Interviewer: What surface does this nanobody cover?

Designer: A mostly helical patch of a chemotaxis phosphatase CheX-like domain-containing protein from Sulfuricurvum, where hydrophobic side chains lie beside acidic ones.

Interviewer: The target sequence is: MLPIIVEAATNFFLHQIRLPYDFIDSTKKRTLFAYIDIETTNGEIHRAYIGCDPMLIQTIAEIFLGEDESDEQTLIDMLLETTNMIVGSAKVLAGELYETSLSIATPFLLSDEEVSAVQLDNSKCIGINGGEMTIALQRL

The starting nanobody is: QLQLVESGGGLVQAGGSLRLSCTASGSVYRMGWFRQGPGKEREFVAYIYWNVDSTYYADSVKGRFTISRDNAKNTLYLQMNSLKSEDTAVYYCAANPHAALDFRVWGKGTRVTVSS

How do they fit together?

Designer: All structures and binding outcomes here are computed predictions, not measurements. Numbering runs sequentially along each chain, without an antibody scheme. The binder's Y29, Y49, N51 and V52 gather around target F64, while its Y29, R30 and L101 meet target E81. Each round is compared with the working design, the best so far.

Interviewer: What happens with N51D in the binder?

Designer: N51D ranks much lower. Asparagine rests against target F64 and hydrogen-bonds to its backbone, whereas the variant cannot be placed reliably. Aspartate lacks the amide's hydrogen-bond donor and brings negative charge toward an acidic surface, either of which may hurt.

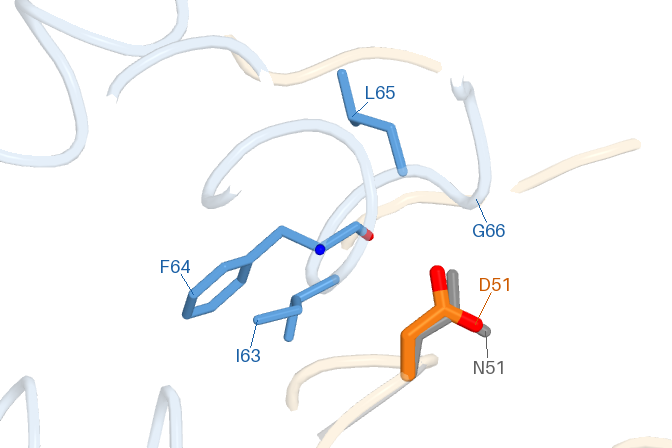
N51D laid onto the earlier pose near target F64 and L65, with the old side chain gray, the new one orange and target residues blue. Only one of the repeated predictions is pictured each time, with dashes for its possible hydrogen bonds; only those that persist from model to model count as bonds in the text.

Interviewer: And A99V?

Designer: A99V is a far better predicted binder and becomes the working design. Alanine touches target D77 and M78; valine also reaches L65 and E81, probably filling spare room with its extra methyl groups. Nearby, binder H98 gains a hydrogen bond to target E67 and contact with T74, and binder L101 reaches target L80.

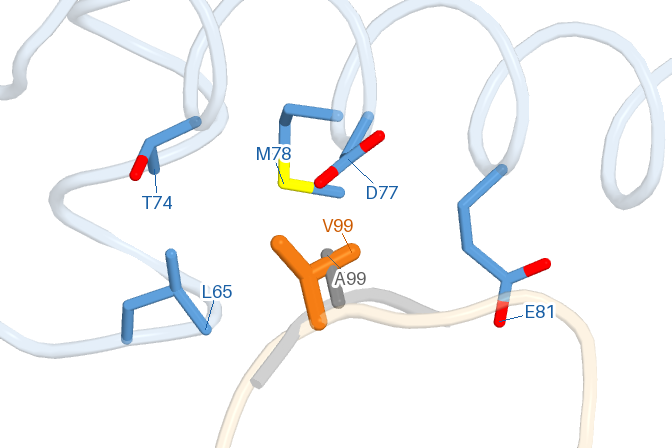
A99V beside target L65, D77, M78 and E81.

Interviewer: What does L101V do?

Designer: It is predicted to weaken binding. Leucine spans target L80, E81, N84 and P107, but valine keeps only L80. Both are hydrophobic, so the difference seems to be reach.

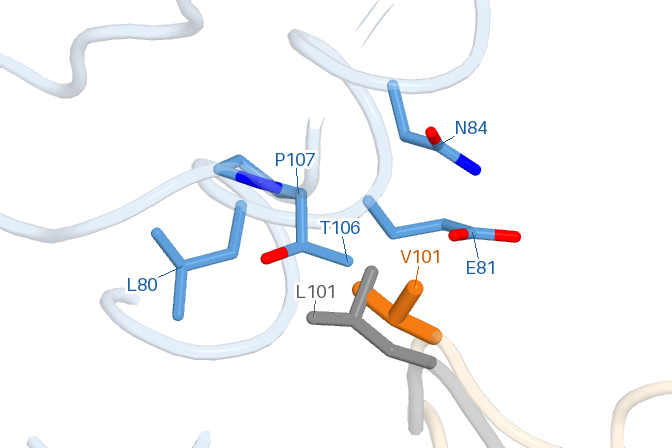
L101V with target L80, E81, N84 and P107.

Interviewer: How does V52Y fare?

Designer: It comes out far behind in the prediction. Valine sits against target Q16 and F64 in the working design. Tyrosine may be too bulky there, though without a dependable model of that complex this remains a guess.

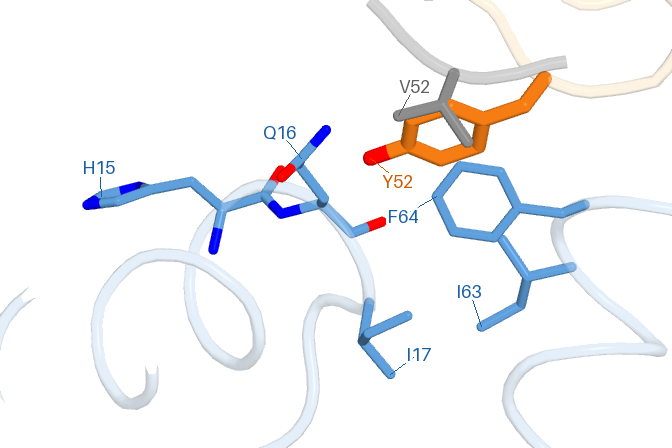
V52Y near target Q16, I63 and F64.

Interviewer: What about L101A?

Designer: L101A ranks lower, so leucine stays. Alanine only grazes target E81 and N84 and loses L80 and P107, again suggesting that this spot needs a longer side chain.

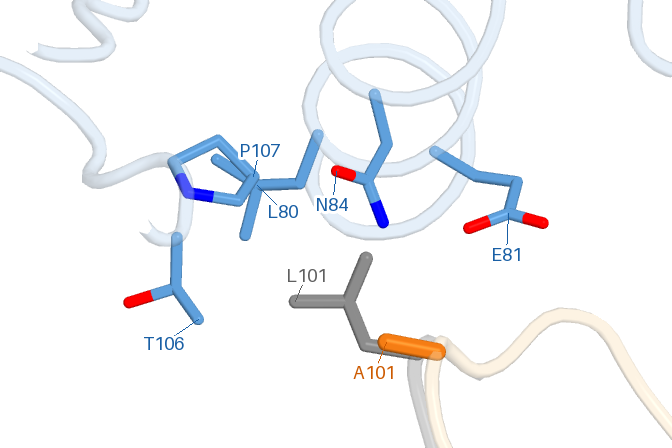
L101A with target L80, E81, N84 and P107.

Interviewer: And the substitution S54I?

Designer: That variant is predicted to bind more tightly, and I54 is carried forward with V99. Serine's hydrogen bond to target Q16 gives way to isoleucine lying against both Q16 and F64. Covering more of the aromatic ring plausibly outweighs a polar bond that water could also supply.

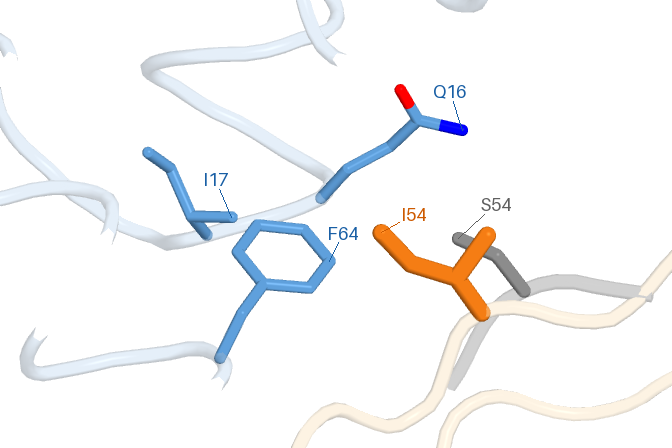
S54I beside target Q16, I17 and F64.

Interviewer: Where does Y29H land?

Designer: It is a poorer predicted binder. Histidine preserves tyrosine's contacts with target F64, L65 and E81, including the E81 hydrogen bond. However, binder R30 loses its salt bridge to E81, and binder L101 leaves target N84. These indirect losses may be responsible, even though binder Y49 gains packing against E81.

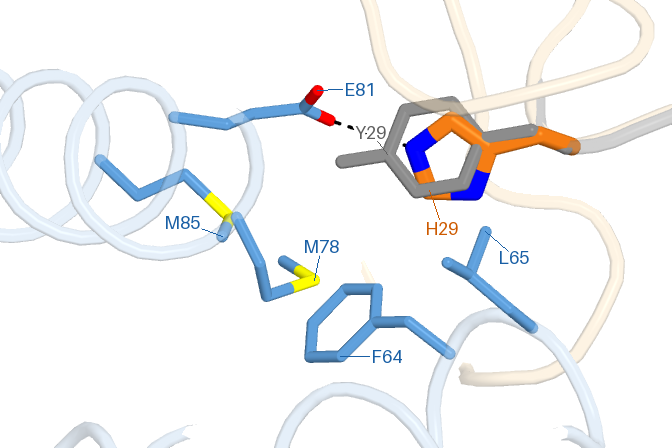
Y29H among target F64, L65 and E81.

Interviewer: What comes of Y49R?

Designer: Y49R is predicted to weaken binding greatly. Tyrosine lies against target F64 and M85 and hydrogen-bonds to E81; with arginine, no trustworthy arrangement emerges. Arginine could in principle pair with glutamate, but it probably replaces the ring poorly against those hydrophobic residues.

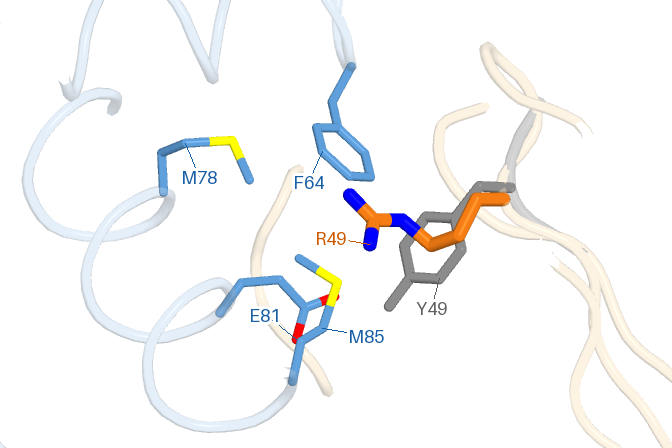
Y49R laid onto the earlier pose near target F64, E81 and M85.

Interviewer: And N51Y?

Designer: N51Y ranks far lower. Tyrosine touches target F64, L65 and G66 but gives up asparagine's backbone hydrogen bond. Although binder Y56 gains a hydrogen bond to target Q16, binder H98 loses target L65, E67 and T74. Accommodating the rigid ring may disturb that neighboring part of the interface.

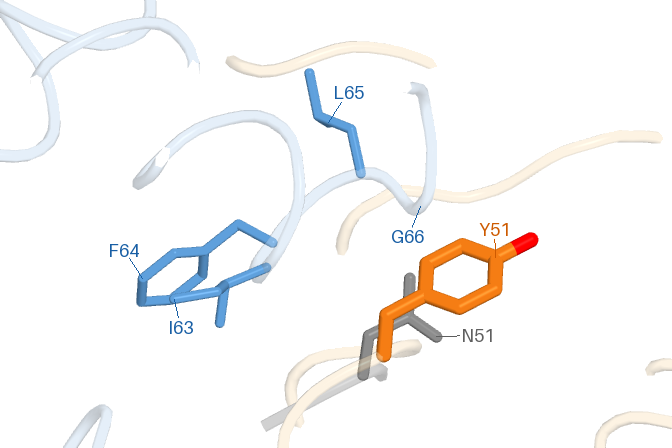
N51Y beside target F64, L65 and G66.

Interviewer: How about Y29A?

Designer: It is predicted to bind much more weakly. Alanine merely brushes target L65, abandoning F64 and E81, and binder H98 loses target L65 and E67. New contacts from binder Y49 and Y56 apparently cannot make up for the missing ring and hydroxyl.

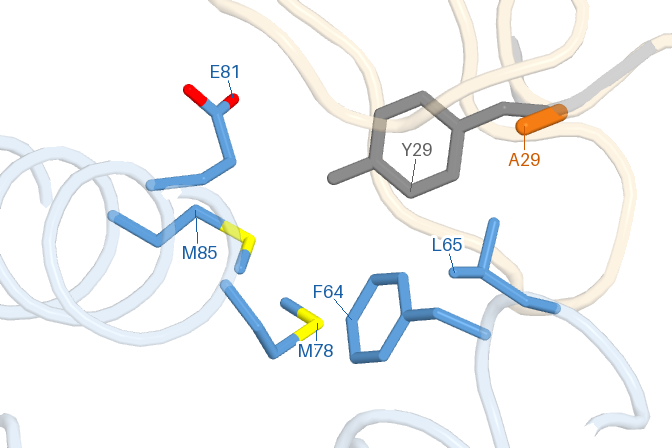
Y29A among target F64, L65 and E81.

Interviewer: What does the Y49V round show?

Designer: A much poorer predicted binder. Valine loses target F64 and the hydrogen bond to E81, and hardly reaches M85. Binder N51 and H98 also shed contacts, so the tyrosine may help seat the surrounding interface.

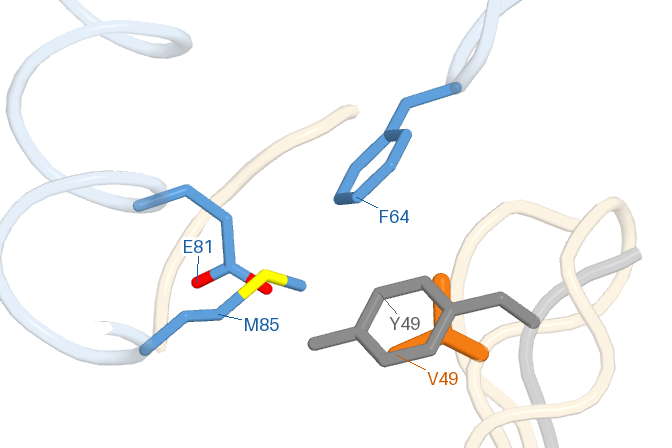
Y49V with target F64, E81 and M85.

Interviewer: And Y29F?

Designer: Y29F comes out behind in the prediction. Phenylalanine still meets target F64, L65 and E81, but has no hydroxyl to hydrogen-bond with E81. Since the other contacts hold, that bond seems to have value of its own.

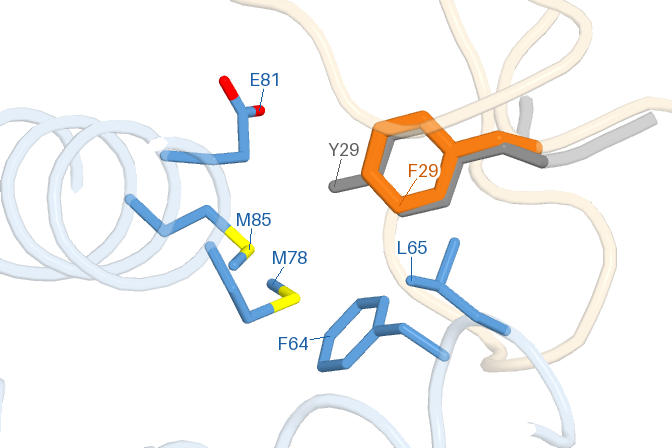
Y29F among target F64, L65 and E81.

Interviewer: What about Y29R?

Designer: It ranks much lower, and tyrosine stays. The modelled complex is too uncertain to show what replaces the ring's contacts with target F64, L65 and E81. A nearby glutamate does not appear sufficient to make arginine suitable.

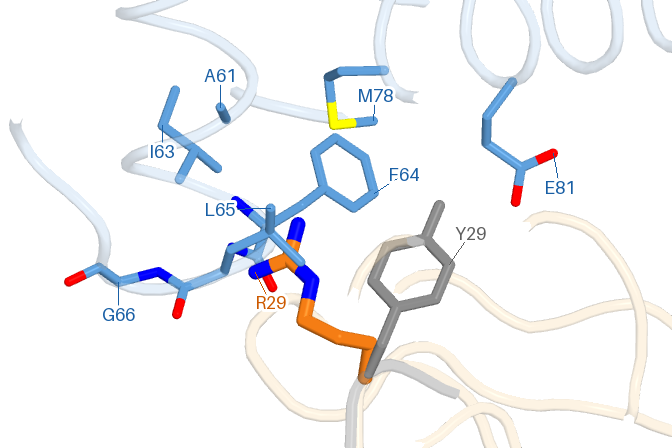
Y29R laid onto the earlier pose near target F64, L65 and E81.

Interviewer: How does N51R fare?

Designer: N51R is predicted to strengthen binding and joins the working design. The hydrogen bond to target F64's backbone goes, but arginine extends along F64, L65 and G66. Tyrosine reaches those same residues, so arginine's advantage may be flexibility that leaves binder H98 undisturbed. Its charge may also suit the acidic surroundings, although no salt bridge appears.

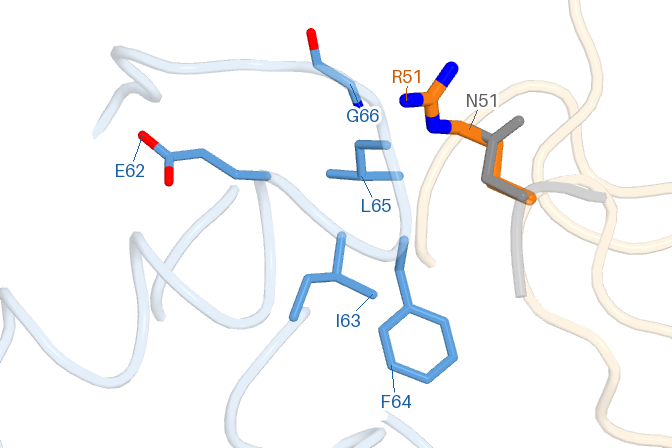
N51R beside target F64, L65 and G66.

Interviewer: From there, what does R51T do?

Designer: It comes out behind arginine in the prediction. Threonine hydrogen-bonds to the backbone of target I63 and F64 but loses the packing along F64, L65 and G66. That coverage seems worth more than the new bonds.

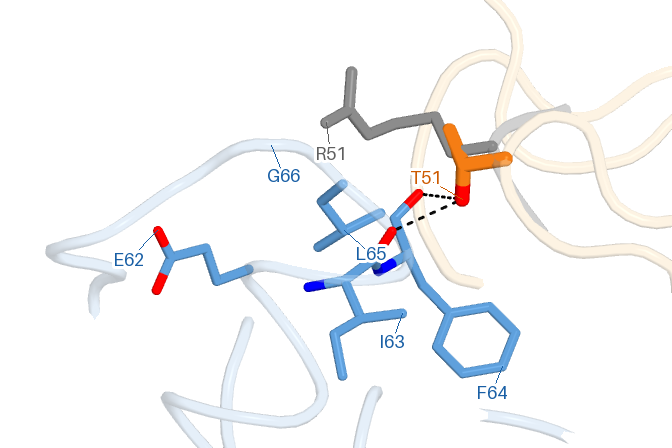
R51T beside target I63, F64, L65 and G66.

Interviewer: And Y49L?

Designer: Y49L is predicted to bind far more weakly. Leucine retains target F64 but loses M85 and the hydrogen bond to E81. Binder H98 also parts from target E67 and T74, and binder L101 from target L80. Hydrophobicity alone appears insufficient here.

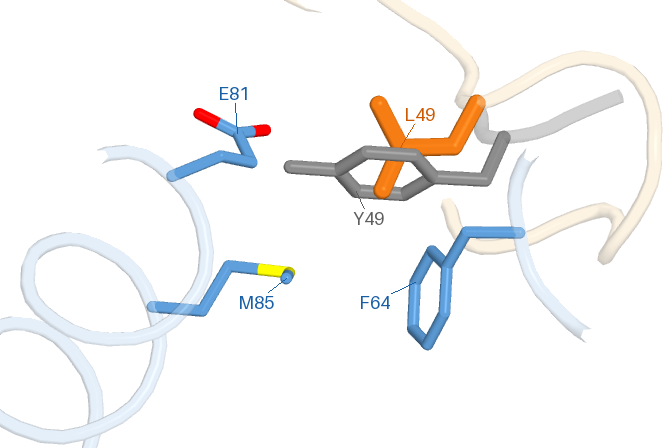
Y49L with target F64, E81 and M85.

Interviewer: Where does R51Q land?

Designer: It ranks lower, so arginine remains. Glutamine keeps contact with target F64 and L65 but misses G66. It is both shorter and uncharged, and this comparison cannot separate the two effects.

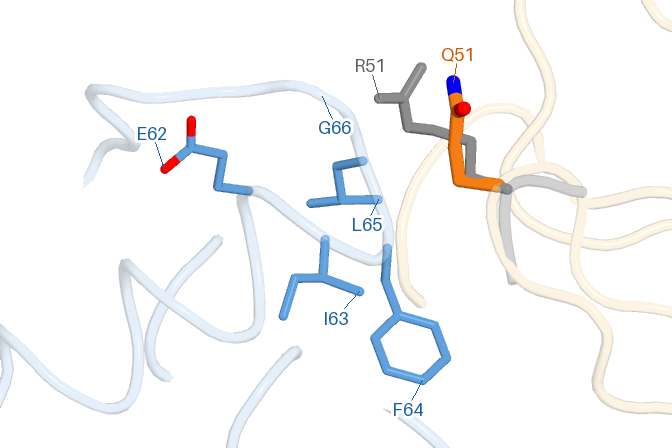
R51Q beside target F64, L65 and G66.

Interviewer: Which design ranks highest overall?

Designer: The one carrying A99V, S54I and N51R. It is a far better predicted binder than the start, with a confidently modelled interface.

Its sequence is: QLQLVESGGGLVQAGGSLRLSCTASGSVYRMGWFRQGPGKEREFVAYIYWRVDITYYADSVKGRFTISRDNAKNTLYLQMNSLKSEDTAVYYCAANPHVALDFRVWGKGTRVTVSS

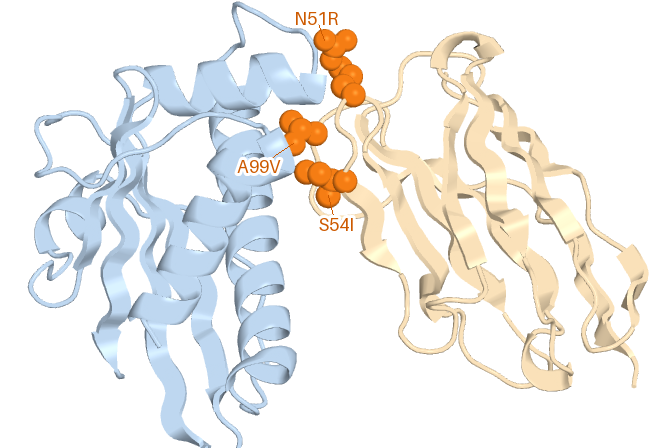
The whole final complex, with the target pale blue, the binder pale orange and the substituted side chains R51, I54 and V99 as orange spheres.

Interviewer: So what does this target want from a binder?

Designer: The predictions favor close packing around target F64 and L65, together with polar partners for target E81. Binder Y29 and Y49 supply both through ring and hydroxyl, and outrank every replacement tried. Binder R30 adds a salt bridge to target E81, and binder H98 a hydrogen bond to target E67, though neither position is varied directly.

Elsewhere on the binder, they favor long, flexible arginine at 51, compact valine at 52, branched hydrophobic side chains at 54 and 99, and leucine's reach at 101. They argue against shortening 101, putting tyrosine at 51 or 52, placing aspartate at 51, or exchanging either central tyrosine for arginine simply because the target is acidic nearby.